User: The target is intraflagellar transport protein 122 homolog from Dreissena polymorpha.

Target sequence: MLLCFAVWKCAVSPTGDRLYITDNWHDKLLTLAREGTLLATYTDPALWRPVGLHVTPAGQVLVCGAWSDTVLQVGWKGKSKLATLATREDGVSDPESVYYSSTTSSIIVGQRWDNNILVYRVE

Starting minibinder sequence: SHLGKVKLNLQQEGDTLKINALDENGYEVEIKIIAEEFSAELIMKIIETITKVFVDLPEEEKVEALKEDLTELSKEYAKENGGLGFTVEAEAQ

Predicted structure:
Amino acid sequence: MLLCFAVWKCAVSPTGDRLYITDNWHDKLLTLAREGTLLATYTDPALWRPVGLHVTPAGQVLVCGAWSDTVLQVGWKGKSKLATLATREDGVSDPESVYYSSTTSSIIVGQRWDNNILVYRVE
Amino acid sequence: SHLGKVKLNLQQEGDTLKINALDENGYEVEIKIIAEEFSAELIMKIIETITKVFVDLPEEEKVEALKEDLTELSKEYAKENGGLGFTVEAEAQ
Repeated sequence: MLLCFAVWKCAVSPTGDRLYITDNWHDKLLTLAREGTLLATYTDPALWRPVGLHVTPAGQVLVCGAWSDTVLQVGWKGKSKLATLATREDGVSDPESVYYSSTTSSIIVGQRWDNNILVYRVE
Repeated sequence: SHLGKVKLNLQQEGDTLKINALDENGYEVEIKIIAEEFSAELIMKIIETITKVFVDLPEEEKVEALKEDLTELSKEYAKENGGLGFTVEAEAQ
């Protein structure tokens, strides 16, 4: 049996009052208050094995579903999906990282198994 | 949803970082950056610079804009690090 690696990522809200954590093993995005109180648990059929996590300057949460080949935008409360930003049909495959560039209004998506970086302009 | 797509293929060979940038229409430019070292910060700035050109400008302007913008990034990089900038080459495929 292969050992399944949980890859935990953690990101802080712009104001420092919230902490976001990917629970890779249980397919969840967790939202915590600064003092550690669990505020929300987000699950989605389009979010499997979440890995990459990035909080935009506006406080919105970007998360990669590595096994679902998705990049989702979740609201700052960590409770609802605001958008599906990229999918397998857009060329995403096993995304492991995501970054929002305000300079280009784009998300930059890194993939686990190749040297390709995918860039999607968003509005 | 999104309005544009660029695929960047990155390969490093010694002091050269080769980047092939491809847009949705199949237009491709090969960029070569020659530097003593590549930090994650520098690579991300290079990626952002290439992205801006590819998503904002028409095909006929991309190669020259890449040369200009990456050269400007090289000057800024040299100032911050008190040393040499990096060399830039760009060529449409």

Model: All structures and outcomes here are computed predictions rather than measurements, so real binding may differ.

User: The first step combines p.Leu8Tyr in the binder's first strand with p.Glu48Gln in its first helix. What happens?

Model: The pair is predicted to be very harmful. Originally, Leu8 pairs its backbone with target Ile117, and Glu48 hydrogen-bonds to target Ser101. With the bulkier ring and the neutral amide, the binder cannot be placed reliably, and neither substitution can be blamed alone. The starting design remains the baseline, the best version so far.

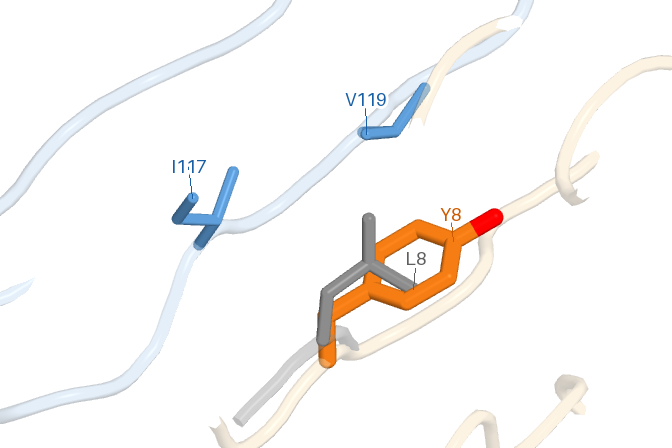
The site of p.Leu8Tyr, with the old side chain gray, the new one orange, and target Ile117 and Val119 blue. Dashes in these pictures mark polar contacts in a single prediction; the text goes by what most predictions agree on, which may be fewer bonds.

User: What about p.Lys7Met in the strand?

Model: Predicted affinity is about the same, so the baseline stays. Both lysine and methionine lie against target Asn116 and Leu118, which suggests that this contact depends more on a long, flexible side chain than on its charge.

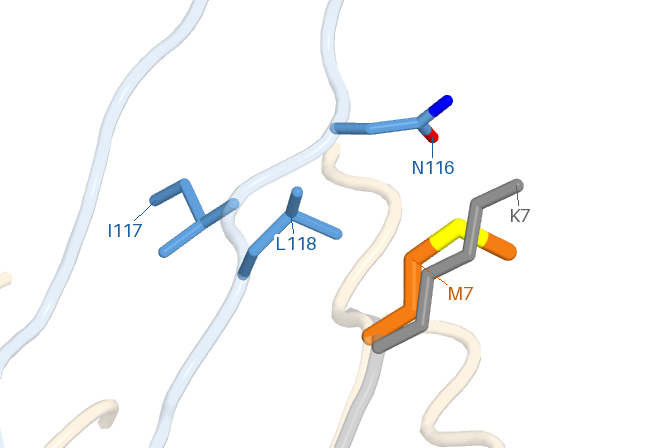
Binder p.Lys7Met beside target Asn116, Ile117 and Leu118.

User: And p.Val6Tyr, next door?

Model: It is predicted to be harmless but no real help, and is not kept. Tyrosine preserves valine's backbone hydrogen bond to target Val119 and adds packing against that residue. The extra contact does not translate into a gain.

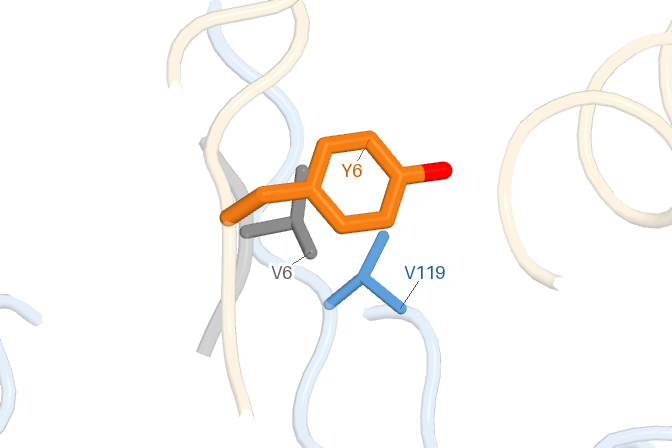
Binder p.Val6Tyr with target Val119.

User: How do p.Leu3Tyr and p.Asn9Glu fare together?

Model: They are predicted to destabilize the complex greatly and are dropped. In the baseline strand, Leu3 pairs with the backbone of target Arg121 and touches target Glu123, while Asn9 hydrogen-bonds to target Asn116. No dependable arrangement emerges for the variant, so the effects of the new ring and the new charge stay entangled.

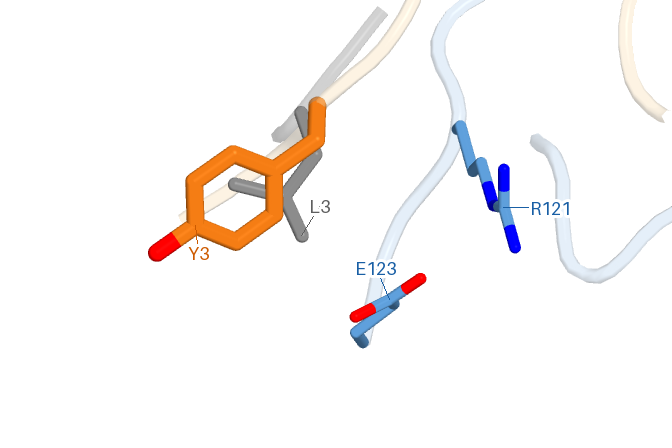
Binder p.Leu3Tyr near target Arg121 and Glu123.

User: What does p.Glu48Tyr do in the helix?

Model: Predicted affinity decreases sharply, and Glu48 stays. Glutamate rests against target Ser101 and hydrogen-bonds to it, whereas tyrosine leaves the binder's position uncertain. A large, rigid ring may fit poorly beside this small polar residue.

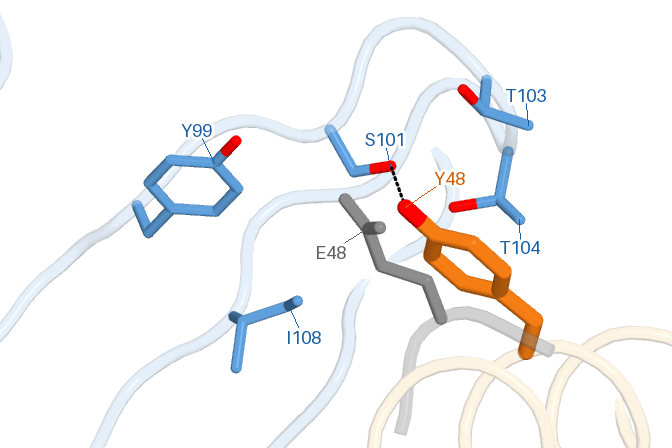
Binder p.Glu48Tyr among target Tyr99, Ser101, Thr103, Thr104 and Ile108.

User: Back on the strand, what about p.Asn9Leu?

Model: This is predicted to diminish binding severely and is set aside. Leucine has no polar group to reproduce asparagine's hydrogen bond with target Asn116. That is a plausible cause, although the modelled complex is too uncertain to show what leucine does instead.

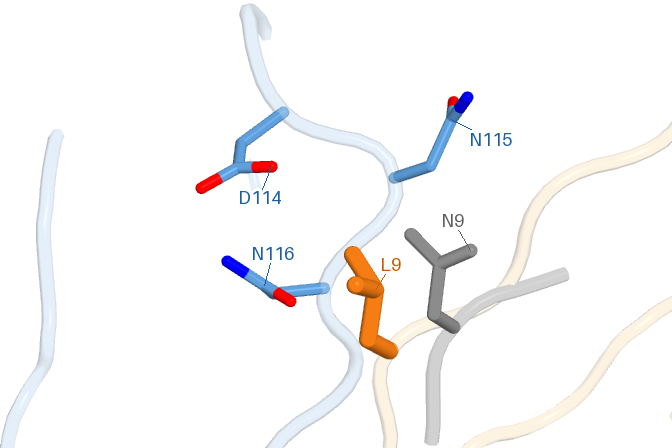
Binder p.Asn9Leu beside target Asp114, Asn115 and Asn116.

User: What follows from p.Val6Leu?

Model: It is predicted to boost binding and becomes the baseline. Leucine keeps the backbone bond to target Val119 and adds hydrophobic packing against it, though binder Asp56 loses its salt bridge to target Arg121. Tyrosine also reaches Val119 without benefit, so leucine's aliphatic shape may matter more than contact alone.

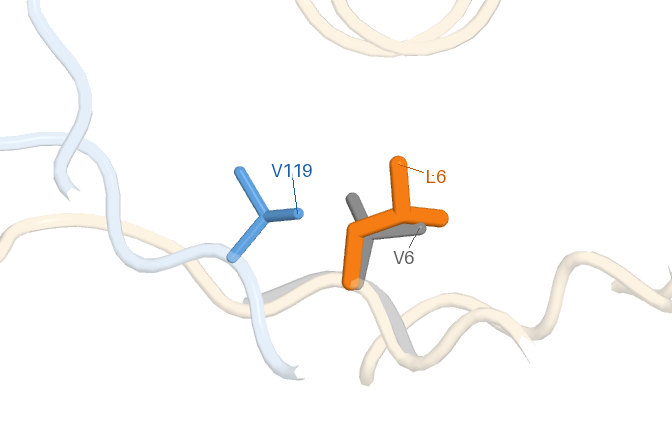
Binder p.Val6Leu with target Val119.

User: With Leu6 in place, how does p.Lys7Trp do?

Model: The substitution is predicted to be harmful, so Lys7 remains. Lysine lies along target Asn116 and Leu118, but the tryptophan variant has no trustworthy placement. Since methionine is tolerated, bulk or rigidity seems a likelier problem than the lost charge.

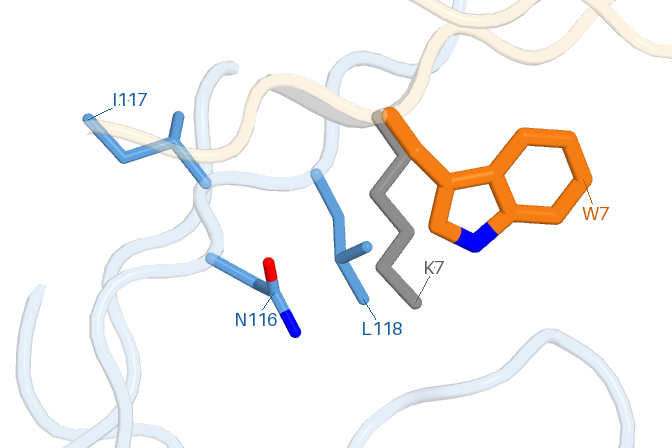
Binder p.Lys7Trp beside target Asn116, Ile117 and Leu118.

User: And p.Gly4Glu, earlier in the strand?

Model: Predicted affinity hardly moves, and the baseline is unchanged. Like glycine, glutamate makes a backbone hydrogen bond with target Arg121, but its acidic side chain finds no partner. Binder Leu3 gains contact with target Tyr120, to no evident advantage.

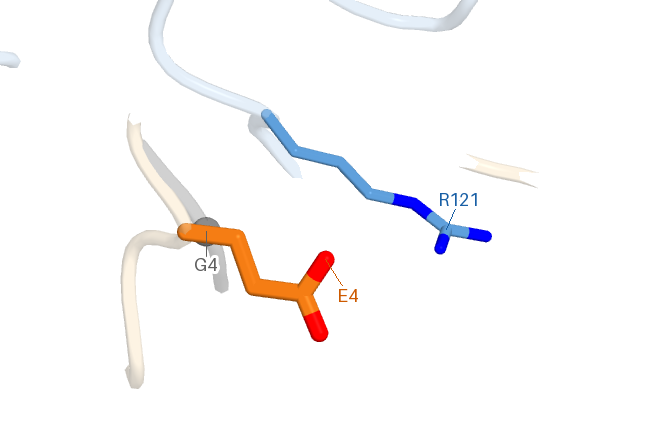
Binder p.Gly4Glu with target Arg121.

User: What happens with p.Lys5Thr?

Model: This step is predicted to be neutral and is not carried forward. The shorter threonine still touches target Tyr120 but loses lysine's hydrogen bond to the backbone of target Asp90. Other contacts may compensate: binder His2 gains a hydrogen bond to that aspartate, and binder Leu3 settles against target Arg121.

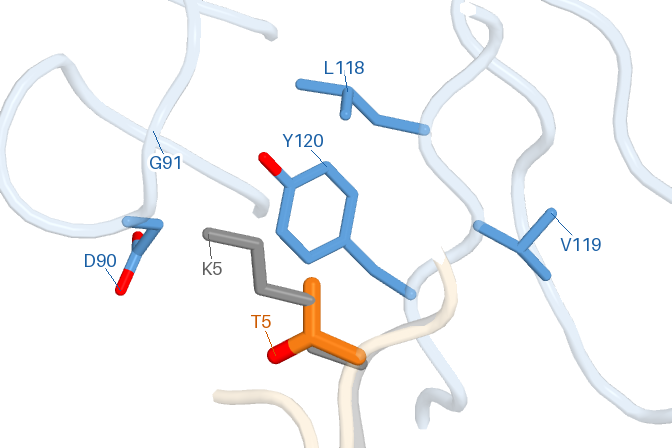
Binder p.Lys5Thr among target Asp90, Gly91, Leu118, Val119 and Tyr120.

User: How about p.Gly4Arg?

Model: Predicted affinity increases greatly, and Arg4 joins Leu6 in the baseline. Glycine offers only its backbone bond to target Arg121. Arginine keeps that, lies against target Tyr120, forms a salt bridge with target Asp90 and hydrogen-bonds to the backbone of target Leu85. Its long stem and positive tip appear to engage a patch beyond the paired strands.

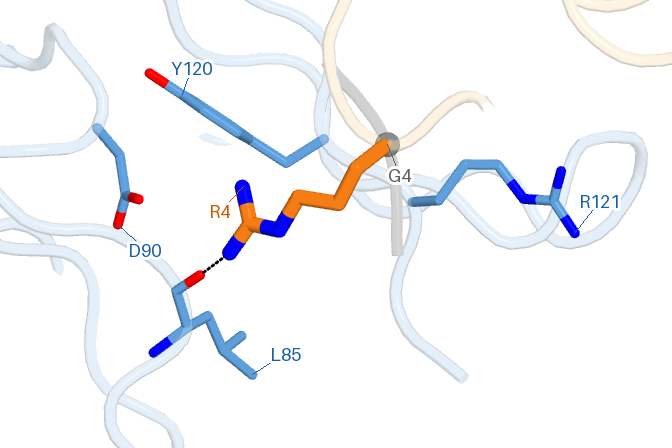
Binder p.Gly4Arg with target Leu85, Asp90, Tyr120 and Arg121.

User: What comes of p.Gln11Arg in the strand plus p.Ile47Gln in the helix?

Model: Together they are predicted to destabilize the complex severely, and neither is kept. Gln11 only grazes target Asn115, whereas Ile47 nestles against target Ile108 and Ile117. A polar amide could be costly on that hydrophobic patch, but the variant's docking is uncertain and neither substitution is tested alone.

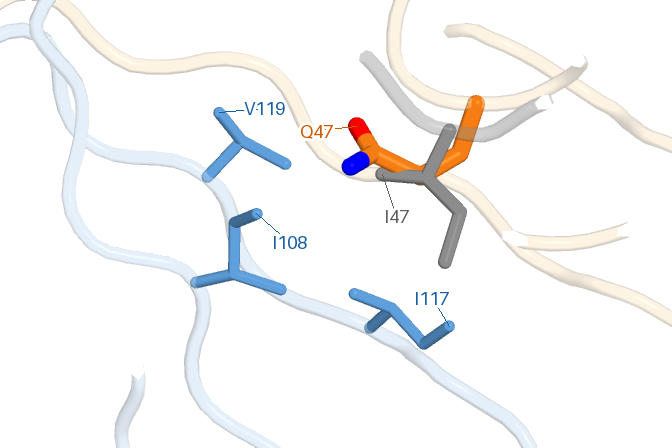
Binder p.Ile47Gln near target Ile108, Ile117 and Val119.

User: What is the effect of p.Arg4His?

Model: It is predicted to diminish binding, so the baseline holds. Histidine retains the backbone bond to target Arg121 but loses arginine's contacts with target Leu85, Asp90 and Tyr120. Its shorter, mostly uncharged side chain probably cannot span that site.

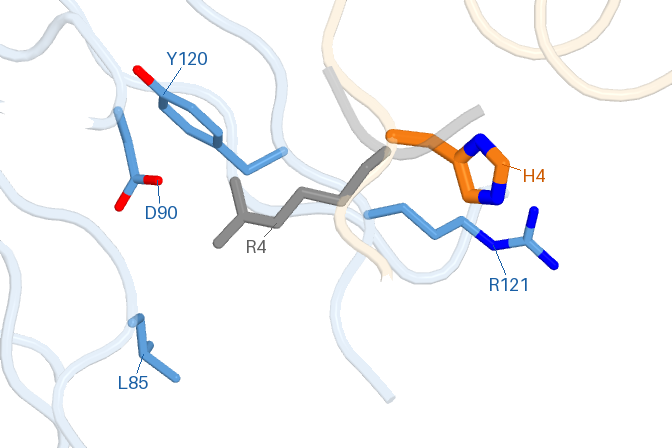
Binder p.Arg4His with target Leu85, Asp90, Tyr120 and Arg121.

User: And p.Arg4Asn?

Model: Predicted affinity decreases, and the variant is dropped. Of arginine's contacts, only the backbone bond to target Arg121 survives. Asparagine can donate hydrogen bonds, but it is short and has no charge for a salt bridge with target Asp90.

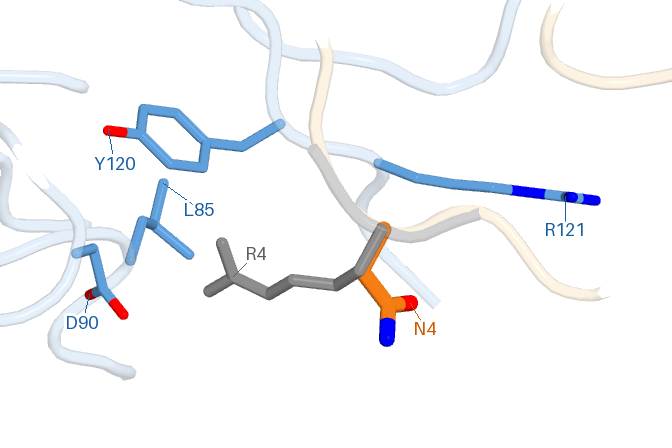
Binder p.Arg4Asn with target Leu85, Asp90, Tyr120 and Arg121.

User: How does p.Asn9Leu behave on the present baseline?

Model: It is again predicted to be very harmful, and Asn9 stays. This time leucine is seen touching target Asn115, while the hydrogen bond to target Asn116 is gone. Nonpolar contact seems a poor replacement for that bond, even with Arg4 and Leu6 in the binder.

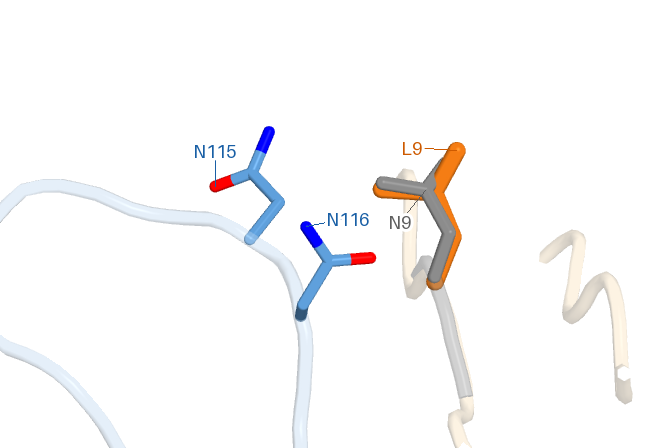
Binder p.Asn9Leu beside target Asn115 and Asn116.

User: What if p.Gln11Arg comes with p.Glu48Lys?

Model: The combination is predicted to destabilize the complex and is not adopted. Arg11 finds no lasting partner, where glutamine brushes target Asn115. Lys48 trades glutamate's hydrogen bond and packing at target Ser101 for similar contacts with target Tyr99. The charge reversal may be unfavorable, but its share of the loss is not isolated.

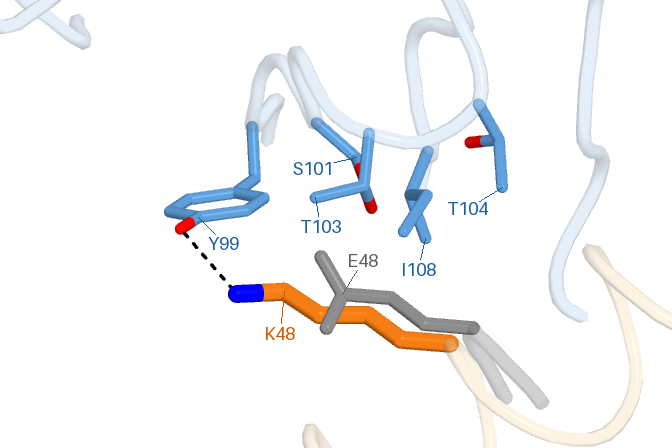
Binder p.Glu48Lys among target Tyr99, Ser101, Thr103, Thr104 and Ile108.

User: How about p.Arg4Gln together with p.Lys5Arg?

Model: This pair is predicted to be harmful, leaving the baseline as it is. Gln4 keeps only the backbone bond to target Arg121, while Arg5 repeats lysine's contacts with target Tyr120 and the Asp90 backbone. Target Val119 gains contact with binder Leu6 and loses it with binder Thr51. An arginine one position along apparently cannot stand in for Arg4.

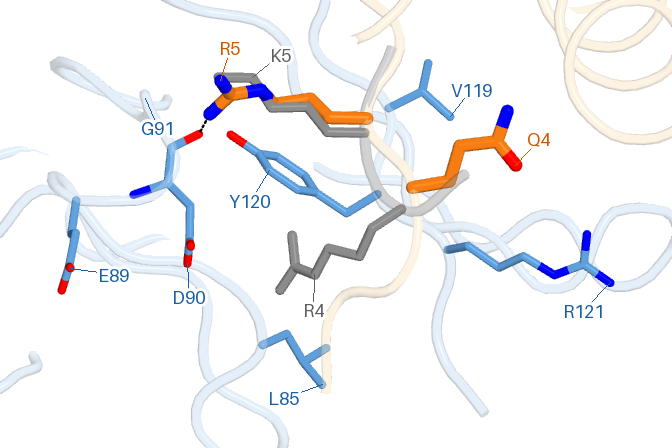
Binder p.Arg4Gln and p.Lys5Arg with target residues including Leu85, Asp90, Tyr120 and Arg121.

User: What does p.Arg4Lys do?

Model: Predicted affinity decreases, so arginine is retained. Lysine keeps the positive charge and the backbone bond to target Arg121, yet loses the contacts with target Leu85, Asp90 and Tyr120. Charge alone thus seems insufficient, and arginine's flat guanidinium group, with its several hydrogen-bond donors, may be what fits.

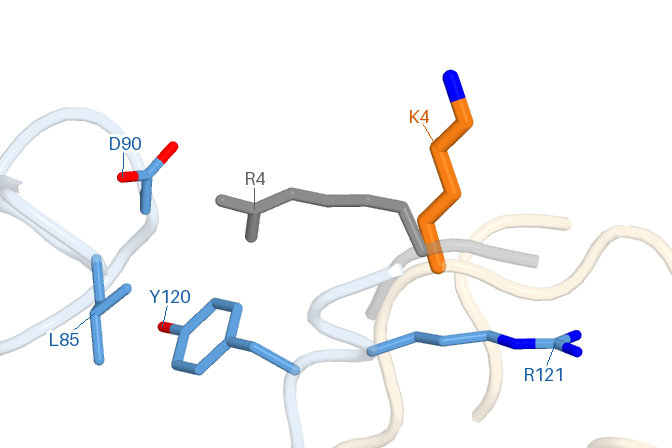
Binder p.Arg4Lys with target Leu85, Asp90, Tyr120 and Arg121.

User: And p.Ile47Val with p.Val55Leu, both in the helix?

Model: They are predicted to stabilize the complex, and both enter the baseline. The smaller Val47 stays against target Ile117 but no longer reaches target Ile108. Leu55 keeps valine's packing against target Arg121 and adds a hydrogen bond to it through its own backbone.

The binder's strand adjusts too. His2 pairs with the backbone of target Glu123 and Leu3 meets target Tyr120, while Lys5 loses its bond to the backbone of target Asp90 and Arg4 approaches the like charge of target Arg121. The net gain cannot be assigned to either substitution alone.

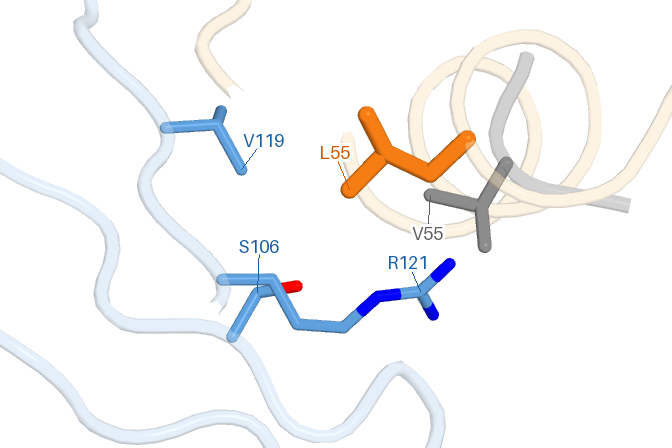
Binder p.Val55Leu near target Ser106, Val119 and Arg121.

User: Which design comes out best overall?

Model: The one carrying p.Gly4Arg, p.Val6Leu, p.Ile47Val and p.Val55Leu. Its predicted affinity is far above that of the start, and its interface is modelled with confidence.

Its sequence: SHLRKLKLNLQQEGDTLKINALDENGYEVEIKIIAEEFSAELIMKIVETITKVFLDLPEEEKVEALKEDLTELSKEYAKENGGLGFTVEAEAQ

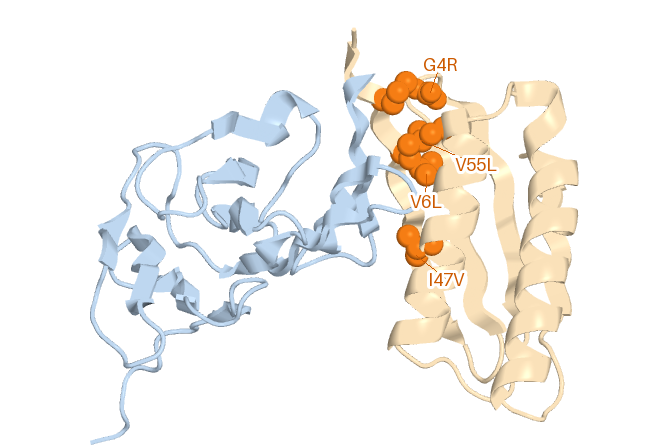
The whole final complex, with the target pale blue, the binder pale orange and the side chains that differ from the start as orange spheres.

User: What does this target want from a binder?

Model: The predictions favor a strand whose positions 2, 4, 6, 8 and 10 pair backbone to backbone with target Glu123, Arg121, Val119, Ile117 and Asn115. Arginine is the preferred side chain at binder position 4, although its partner is less certain: it reaches target Asp90 in earlier models, but in the final one it forms a salt bridge with target Glu123, leaving Asp90 to binder Lys5. The strand also does best with aliphatic leucine at 6, a slender side chain at 7 and asparagine at 9 to hydrogen-bond with target Asn116.

On the binder's helix, they favor hydrophobic Val47 against target Ile117 together with Leu55 against target Arg121, and Glu48 bonded to target Ser101. Binder Met44, Thr51 and Asp56 also contact the target in the final model, but are untested.

The predictions argue against replacing binder Arg4, even with lysine, and against tryptophan at 7, leucine at 9 or tyrosine at 48. Tyrosine at 3 or 8, glutamate at 9, glutamine at 47 and glutamine or lysine at 48 are suspect too, though the evidence comes only from paired substitutions.